# Antibody variants against a bacterial YCII-related domain-containing protein

The target is a bacterial YCII-related domain-containing protein: MSKFVLAHIGFEQPTDEIMAAWMKWFEDIKDLTVENVGLGIGKEVSPAGIKDINFDSQVTTGYTIIEVESLDEAVKIAQACPSITSIKVQEVRSH

The starting antibody Fv, numbered sequentially along each chain, is: VH: QITLKESGPTLVKPTQTLTLTCTVSGFSVNSALLNWIRQPPGKALEWLGVIYPIFENEYNAAFMSRLTITKDNSKNQVVLTMNNMDPVDTATYYCARLDLTEDLTKKLYWGQGTLVTVSS VL: DIQMTQSPSSLSASVGDRVTITCKASQDISNYLAWYQQKPGKAPKLLIYDATSLETGVPDRFSGSGYGTDFTFTISSLQPEDIATYFCQQSYPFPLTFGQGTKLEIK

Predicted structure:
Amino acid sequence: MSKFVLAHIGFEQPTDEIMAAWMKWFEDIKDLTVENVGLGIGKEVSPAGIKDINFDSQVTTGYTIIEVESLDEAVKIAQACPSITSIKVQEVRSH
Amino acid sequence: QITLKESGPTLVKPTQTLTLTCTVSGFSVNSALLNWIRQPPGKALEWLGVIYPIFENEYNAAFMSRLTITKDNSKNQVVLTMNNMDPVDTATYYCARLDLTEDLTKKLYWGQGTLVTVSS
Amino acid sequence: DIQMTQSPSSLSASVGDRVTITCKASQDISNYLAWYQQKPGKAPKLLIYDATSLETGVPDRFSGSGYGTDFTFTISSLQPEDIATYFCQQSYPFPLTFGQGTKLEIK
């Protein structure tokens, strides 16, 4: 068993149908979920400076940490997600 | 069976921080819209805020400067933190699940509530 | 924010009477309105959702009507066990808002 971060990319103003699809997906994976965090207002800090984060198709809106046997399994779970733009799936390194 | 149960102190002194916990069963805190709602004695219900599975929380503008809603996935709990309590904050506090997944109906499932008294 | 204005604030009626309570929304809320019964010391009990739909297990003497901004709740024949406070709730969007309630008493 390994932990994987699913970073949810993209924002669109949620409709009832979109919200219901997210609620169903989260319920379907509840036994695998270690942590789930929604993200809001923020700033991007870089050598070029500080800018506000816009809620557009490229913003990270949250992350879900799941515990499954492999990256392939984590990818299958992410494929079922009603994502707006994409989900970045990465293994949590132990050290 | 879906259940929600509020727990925490029943008496808080003015200026103290209130922390209330909503323990849920029959569903995951990650899959639901969980609300905090309060009712001062003899007065109307007041919505305090909601925590989403994926999006930023929403708070009642009147309370947002001293109100935080968080969740604990391992305990299947939602937590209300409210700073700088005042006697006017005396109320019964409810957690409530808003369900959108059953044909997009907007039903609230209420906990039984917990009375919090703010007094010296 | 959407304001819910409920009328009357209190009502006294006899067993068997028809009782009518109204709510007005400050802007169009489609059918996103619920009606609740609340007895002292108890959590609100859902009676009507989506303005007109009767919740499971609720007696059919309770009904709701309306769409948009004007909503009506009716008890067709008042029973002794109907003594309670009744209120409406705008159920979408956030923030959720509530009518101030109607205290119903039996003469």
């Amino acid at each position: 068993m390994s932990k994987f971060v699913l970073a949810h990319i993209g924002f669109e103003q949620p409709t009832d149908e979109i919200m219901a699809a997210w609620m169903k997906w989260f319920e379907d994976i509840k036994d695998l979920t270690v942590e789930n965090v929604g993200l809001g207002i923020g700033k991007e800090v870089s050598p070029a400076g500080i800018k506000d984060i816009n809620f557009d198709s490229q913003v990270t809106t949250g992350y879900t940490i799941i515990e499954v046997e492999s990256l392939d399994e984590a990818v299958k779970i992410a494929q079922a997600c009603p994502s707006i733009t994409s989900i970045k799936v990465q293994e949590v390194r132990s050290h | 069976q879906i259940t929600l149960k509020e727990s925490g102190p029943t008496l808080v002194k003015p200026t103290q921080t209130l922390t209330l916990t909503c323990t849920v069963s029959g569903f995951s805190v990650n899959s639901a819209l969980l609300n905090w709602i309060r009712q001062p004695p003899g007065k109307a219900l007041e919505w305090l805020g909601v925590i989403y599975p994926i999006f930023e929380n929403e708070y009642n503008a009147a309370f947002m400067s001293r109100l935080t809603i968080t969740k604990d996935n391992s305990k299947n709990q939602v937590v209300l933190t409210m700073n700088n309590m005042d006697p006017v904050d005396t109320a019964t506090y409810y957690c409530a699940r808003l369900d959108l997944t059953e044909d997009l109906t907007k039903k609230l499932y209420w906990g039984q509530g917990t009375l919090v008294t703010v007094s010296s | 924010d959407i304001q819910m204005t409920q009328s009357p604030s209190s009502l006294s009626a006899s067993v068997g009477d028809r009782v009518t309570i109204t709510c007005k929304a400050s802007q169009d809320i489609s059918n996103y309105l619920a009606w609740y019964q609340q007895k002292p010391g108890k959590a609100p009990k859902l009676l009507i959702y989506d303005a007109t739909s009767l919740e499971t297990g609720v007696p059919d003497r309770f009904s709701g009507s309306g769409y948009g901004t004007d909503f009506t709740f009716t008890i067709s024949s008042l029973q002794p066990e109907d003594i309670a406070t009744y209120f409406c709730q705008q159920s979408y969007p956030f923030p959720l808002t509530f009518g101030q309630g109607t205290k119903l008493e039996i003469k």

All structures and binding changes described here are computed predictions, not measurements.

## 1. Heavy-chain Phe55Tyr

Heavy-chain Phe55Tyr is predicted to reduce affinity relative to the starting design. In CDR-H2, Phe55 rests against the target's Phe11, Pro14 and Met19, while the mutant cannot be placed reliably on the target. Tyrosine adds only a hydroxyl, which may be costly to bury among these nonpolar side chains. Phenylalanine stays.

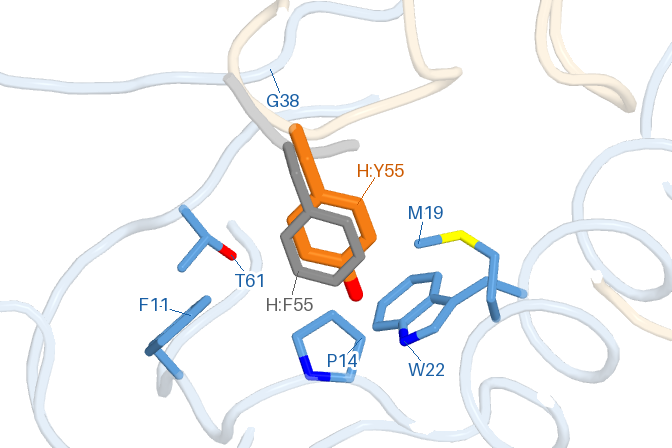
Heavy-chain Phe55Tyr is laid onto the earlier pose near target Phe11, Pro14 and Met19, with the old side chain gray, the new one orange and target residues blue. These views use one predicted model apiece and draw its polar contacts as dashes; the text counts only contacts that most of the models share.

## 2. Heavy-chain Pro53Val

The sequence containing heavy-chain Pro53Val is expected to bind more loosely. This CDR-H2 proline lies against target Phe26, and its backbone hydrogen-bonds to target Asn36. With valine, the binding arrangement becomes uncertain. Valine is also nonpolar, so what is missing may be the ring that restrains the backbone. The change is dropped.

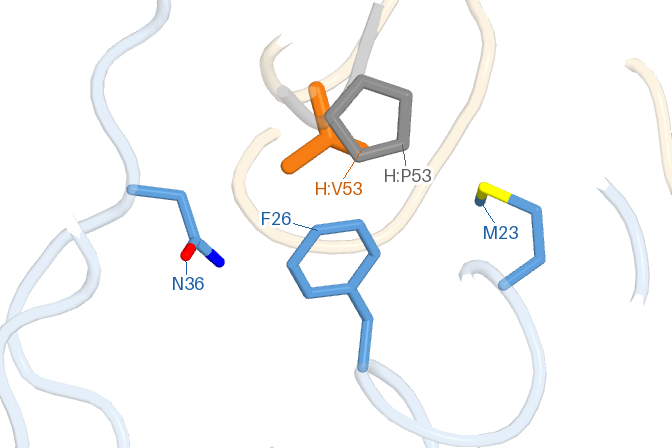
Heavy-chain Pro53Val is shown with target Met23, Phe26 and Asn36.

## 3. Heavy-chain Lys106Asn

Checked computationally, heavy-chain Lys106Asn looks like a downgrade. Lys106, in CDR-H3, forms a salt bridge with Asp16 on a target helix, and the mutant yields no dependable complex. Asparagine is shorter and uncharged, so it probably makes a poorer partner for the carboxylate. Lysine is retained.

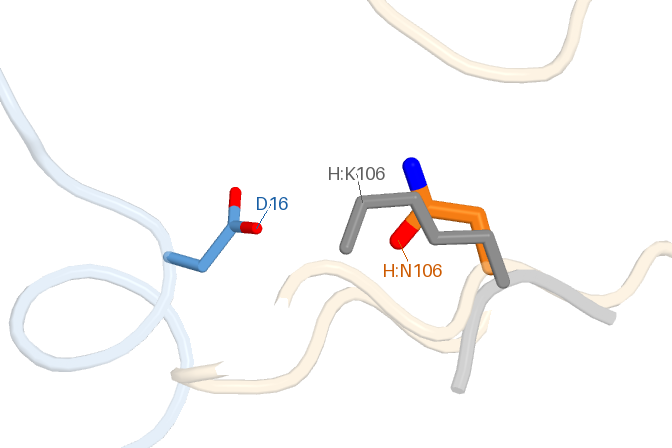
Heavy-chain Lys106Asn is overlaid on the earlier pose beside target Asp16.

## 4. Heavy-chain Ser31Trp

With heavy-chain Ser31Trp, predicted engagement of the target wanes. The small CDR-H1 serine fits against target Phe26 and Glu27 and hydrogen-bonds to the latter. The mutant has no clear placement, which suggests that an indole is too bulky this close to the helix. The starting design remains the best so far.

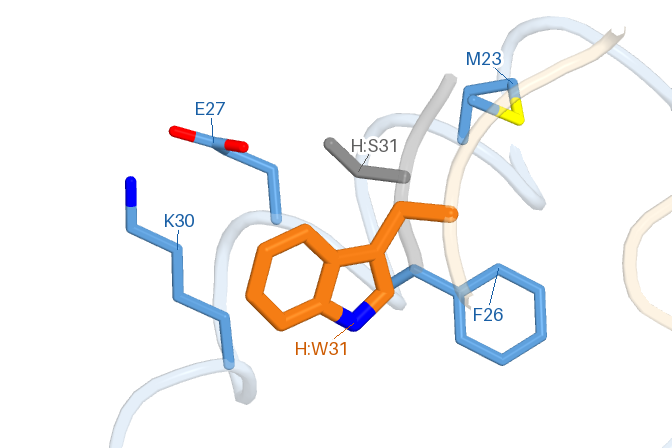
Heavy-chain Ser31Trp appears with target Met23, Phe26, Glu27 and Lys30.

## 5. Heavy-chain Ser31Asn

Heavy-chain Ser31Asn is modelled as an affinity-enhancing change. Asparagine gives up serine's hydrogen bond to target Glu27 and only grazes target Met23, Phe26 and Lys30. Next door, heavy-chain Asn30 gains a hydrogen bond to the backbone of target Val34 and moves its packing from target Asn36 to Glu35, while heavy-chain Pro53 settles against target Asn36.

Meanwhile, heavy-chain Asn73 stops packing against target Glu35, and heavy-chain Lys106 loses its salt bridge. The benefit may come from a better fit along the target strand, although these mixed contacts do not establish that. This mutant becomes the best design so far.

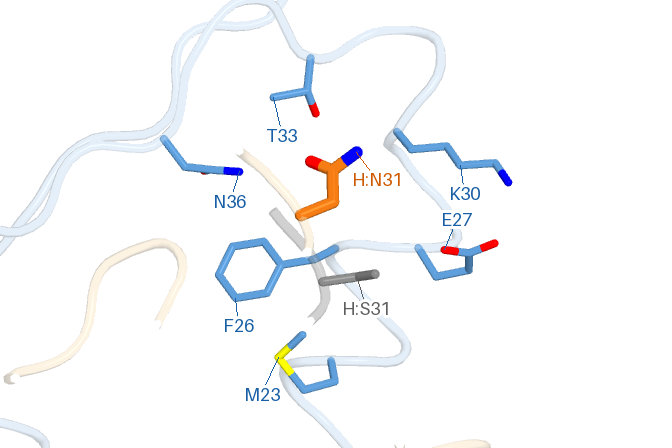
Heavy-chain Ser31Asn is shown among target Met23, Phe26, Glu27, Lys30 and Asn36.

## 6. Heavy-chain Leu33Ile

The sequence that adds heavy-chain Leu33Ile is predicted to bind far more tightly. In the best design so far, this CDR-H1 leucine contacts only target Met23. Isoleucine reaches both Met19 and Met23, and the heavy-chain Lys106 salt bridge returns.

The two side chains are isomers, but isoleucine branches nearer the backbone. That shape may better suit the methionines, which sit a helical turn apart. The change is carried forward.

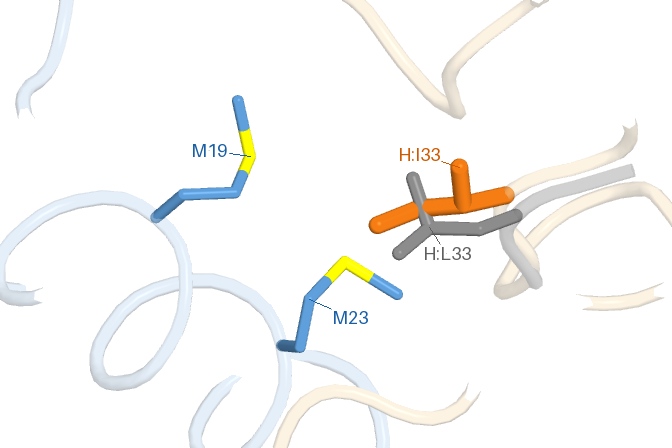
Heavy-chain Leu33Ile faces target Met19 and Met23.

## 7. Heavy-chain Leu104Tyr

In silico, heavy-chain Leu104Tyr looks like a step down. The CDR-H3 leucine lies against target Asp16 and Glu17, and tyrosine keeps both contacts while adding target Ala20. The contacts do not explain the loss, and they show that touching more of the target need not help. Leucine stays.

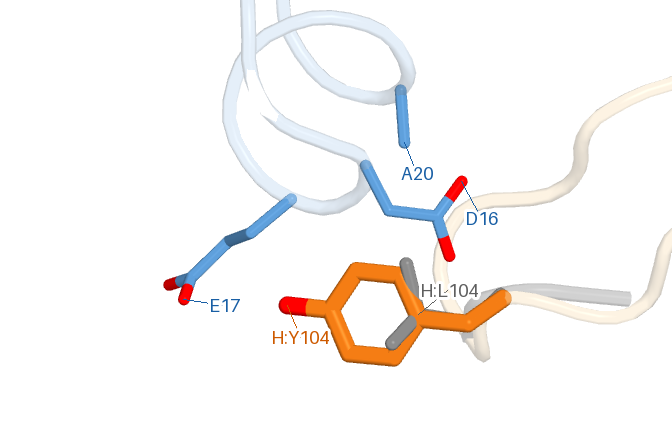
Heavy-chain Leu104Tyr is drawn with target Asp16, Glu17 and Ala20.

## 8. Heavy-chain Asn31Gly

With heavy-chain Asn31Gly, computed engagement remains about the same. In the model of the best design so far, Asn31 now hydrogen-bonds to target Asn36, whereas glycine merely brushes target Met23, Phe26 and Asn36. The bond may be worth little, or glycine's backbone freedom may offset its loss. Asparagine is kept.

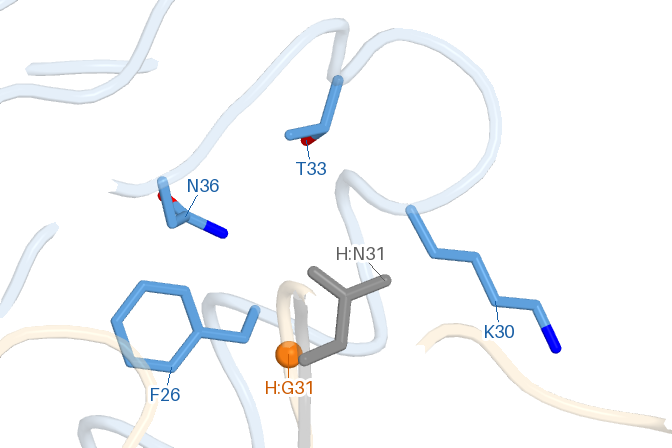
Heavy-chain Asn31Gly is shown near target Phe26, Lys30, Thr33 and Asn36.

## 9. Light-chain Phe94Pro

Light-chain Phe94Pro is predicted to be roughly neutral for affinity. Neither residue at this CDR-L3 position makes lasting contact with the target, which may explain the tolerance. The salt bridge between heavy-chain Lys106 and target Asp16 disappears without evident cost, so that bridge may be only part of why lysine is preferred. The change is not kept.

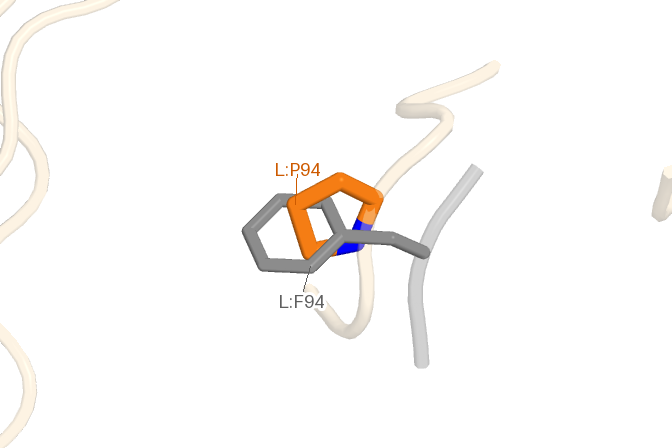
Light-chain Phe94Pro is shown with no target residue close enough to draw.

## 10. Light-chain Pro93Ser

The sequence containing light-chain Pro93Ser is expected to bind more tightly. Neither proline nor serine touches the target consistently, so direct contacts offer no explanation. Serine frees the backbone and adds hydrogen-bonding groups, which might help indirectly by letting CDR-L3 settle differently. The change joins heavy-chain Ser31Asn + Leu33Ile in the best design so far.

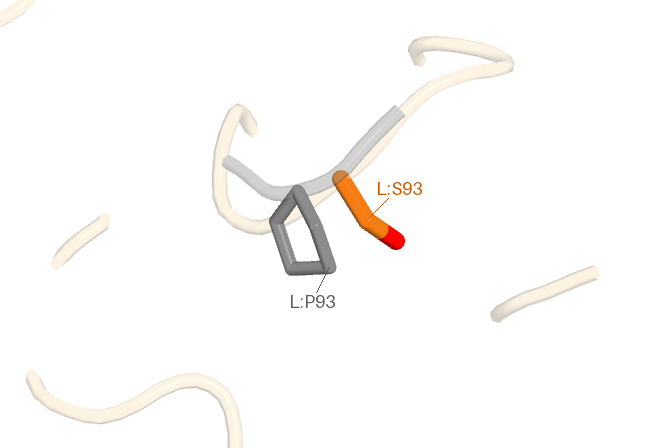
Light-chain Pro93Ser appears without any target residue in drawing range.

## 11. Heavy-chain Asn30His

Assessed computationally, heavy-chain Asn30His looks like an upgrade. The CDR-H1 asparagine lies against target Glu35, hydrogen-bonds to the backbone of target Val34 and Asn36, and bonds to Asn36 through its own backbone. Histidine loses the Val34 bond but keeps the rest, adding packing and a further hydrogen bond at Asn36. Its flat, polar ring plausibly suits this strand by offering both kinds of contact.

Nearby, heavy-chain Ile54 gains contact with target Gly38, while heavy-chain Glu56 meets target Phe11 and forms a backbone hydrogen bond to target Gln13. The change is carried forward.

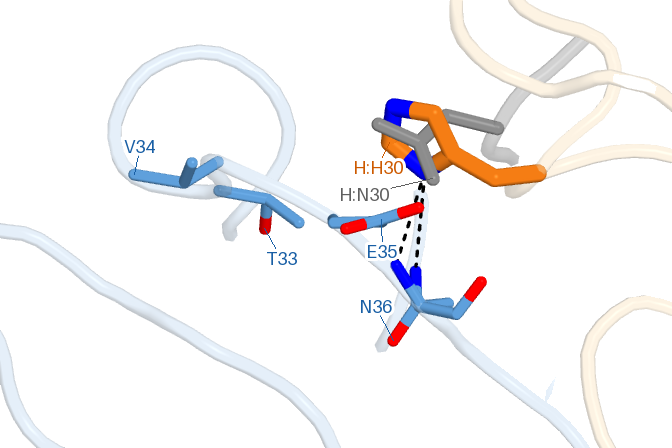
Heavy-chain Asn30His lies alongside target Thr33, Val34, Glu35 and Asn36.

## 12. Heavy-chain Pro53Ala

Heavy-chain Pro53Ala is predicted to reduce affinity sharply. Proline now nestles against target Met23 and Phe26, and the alanine mutant finds no convincing binding position. Since valine and alanine both fall short, the likely requirement is proline's particular shape and backbone restraint. Proline stays.

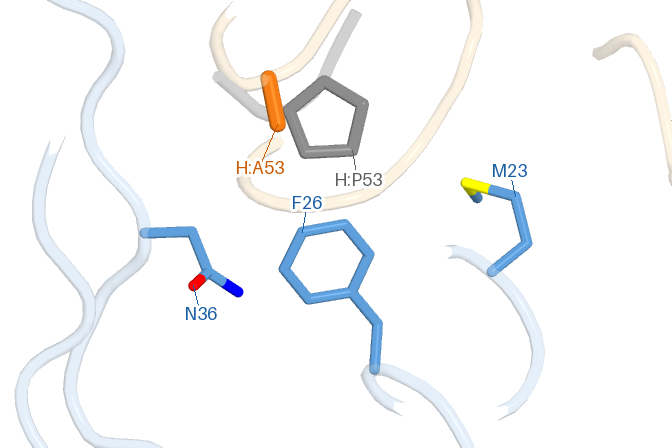
Heavy-chain Pro53Ala is superimposed on the earlier pose near target Met23, Phe26 and Asn36.

## 13. Heavy-chain Tyr52Gly

The sequence containing heavy-chain Tyr52Gly is modelled as binding far more loosely. The CDR-H2 tyrosine leans on target Met19, whereas glycine holds no lasting contact, and the antibody shifts on the target.

Heavy-chain Asn31 picks up target Phe26, and heavy-chain Ile54 picks up target Pro14 and Met19. However, heavy-chain His30 loses its packing against target Glu35, and both His30 and Asn31 lose hydrogen bonding to target Asn36. Removing the ring thus seems to disturb the neighbouring loop too. The change is dropped.

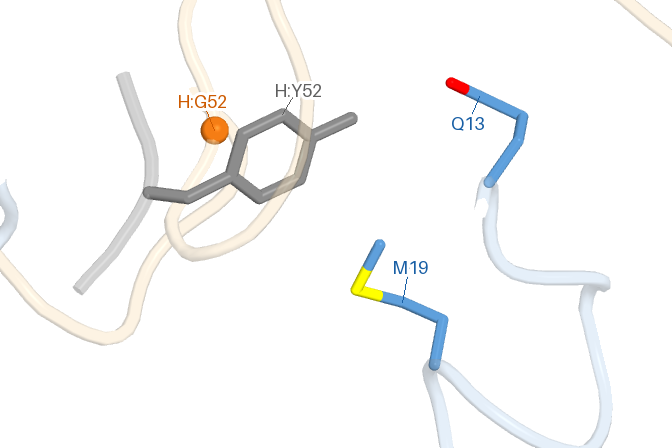
Heavy-chain Tyr52Gly is drawn with target Gln13 and Met19.

## 14. Light-chain Tyr92Asn

With light-chain Tyr92Asn, predicted engagement is essentially unchanged. Both tyrosine and asparagine only skim target Asp16 from CDR-L3, so this peripheral ring appears to contribute little. The best design so far keeps its tyrosine.

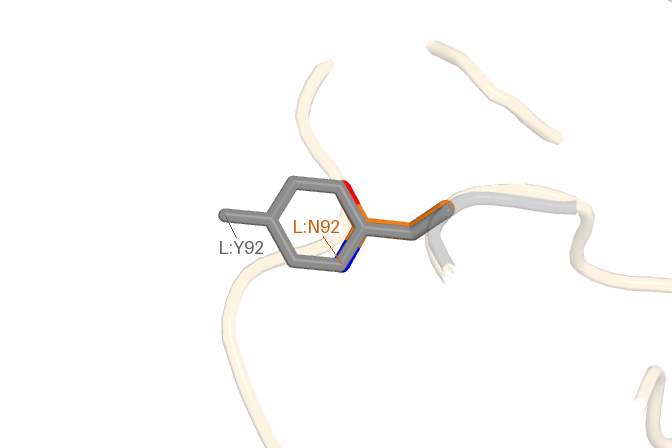
Light-chain Tyr92Asn is pictured with no target residue near enough to include.

## 15. Heavy-chain Tyr52Ser

Heavy-chain Tyr52Ser is computed to be a strongly affinity-reducing change. Like glycine, serine fails to replace tyrosine's contact with target Met19. Heavy-chain Pro53 loses target Met23, and heavy-chain Ile54 trades target His8 and Asn36 for Met23.

Heavy-chain Asn31 gains contact with target Phe26, and light-chain Tyr32 gains a hydrogen bond to target Asp16, but these do not compensate. A hydroxyl on a short side chain is apparently no substitute for the ring's bulk and reach. Tyrosine stays.

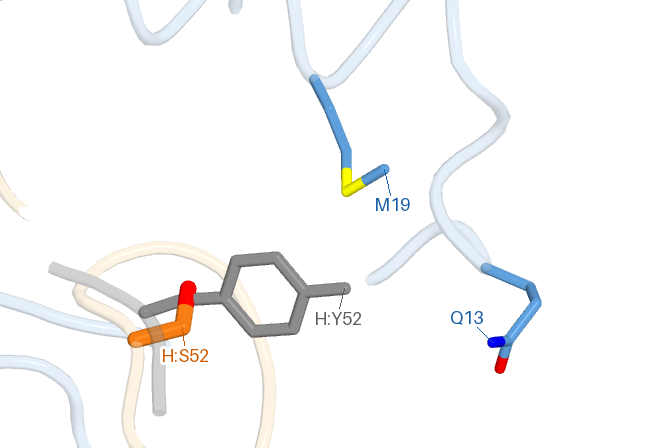
Heavy-chain Tyr52Ser appears beside target Gln13 and Met19.

## 16. Heavy-chain Ile33Arg

In silico, heavy-chain Ile33Arg looks like a major downgrade. Isoleucine sits against target Met19 and Met23, while the arginine mutant cannot be positioned with any certainty. A long, charged side chain would probably crowd this nonpolar patch and shed water without finding a partner for its charge. Isoleucine is retained.

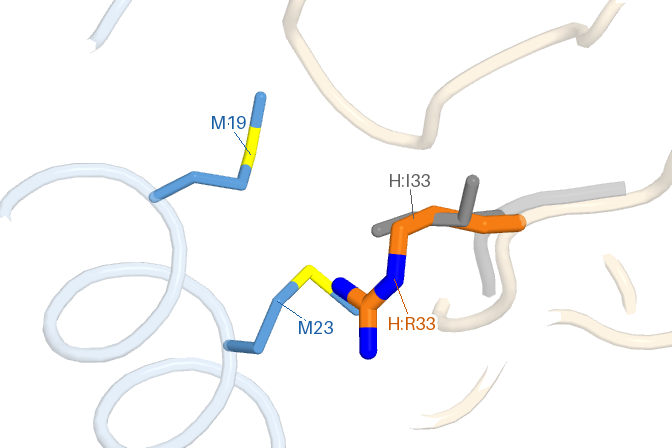
Heavy-chain Ile33Arg is laid onto the earlier pose next to target Met19 and Met23.

## The final design and what the target favors

The best design overall carries heavy-chain Asn30His + Ser31Asn + Leu33Ile and light-chain Pro93Ser. It is predicted to bind far better than the starting design, and its interface is modelled with confidence.

Its sequence is: VH: QITLKESGPTLVKPTQTLTLTCTVSGFSVHNAILNWIRQPPGKALEWLGVIYPIFENEYNAAFMSRLTITKDNSKNQVVLTMNNMDPVDTATYYCARLDLTEDLTKKLYWGQGTLVTVSS VL: DIQMTQSPSSLSASVGDRVTITCKASQDISNYLAWYQQKPGKAPKLLIYDATSLETGVPDRFSGSGYGTDFTFTISSLQPEDIATYFCQQSYSFPLTFGQGTKLEIK

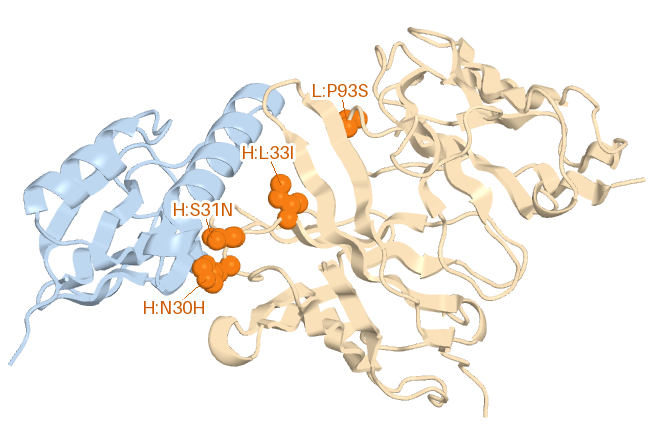
The whole final complex shows the target in pale blue and the antibody in pale orange, with the side chains that differ from the start as orange spheres.

The predictions favor a closely fitted, largely nonpolar surface against the target helix bearing Met19, Trp22, Met23 and Phe26. On the heavy chain, this means a branched isoleucine at 33, an aromatic tyrosine at 52, a rigid proline at 53 and phenylalanine at 55. Heavy-chain Ile54 and Leu100 add to this surface, though neither is varied here.

Around that core, they favor polar partners for target Glu35 and Asn36, notably heavy-chain His30, alongside the unvaried framework residue Asn73. Heavy-chain position 31 does about equally well with asparagine or glycine. Near target Asp16, heavy-chain Leu104 and a positively charged Lys106 are preferred to the replacements tried. The light chain makes little direct contact and tolerates the changes at 92 and 94, yet serine is favored over proline at 93.

The heavy-chain changes that the predictions disfavor most are arginine at 33, a very small residue at 52 and alanine at 53. They also argue against valine at 53, a bulky tryptophan at 31, an added hydroxyl at 55, tyrosine at 104 and a neutral asparagine at 106.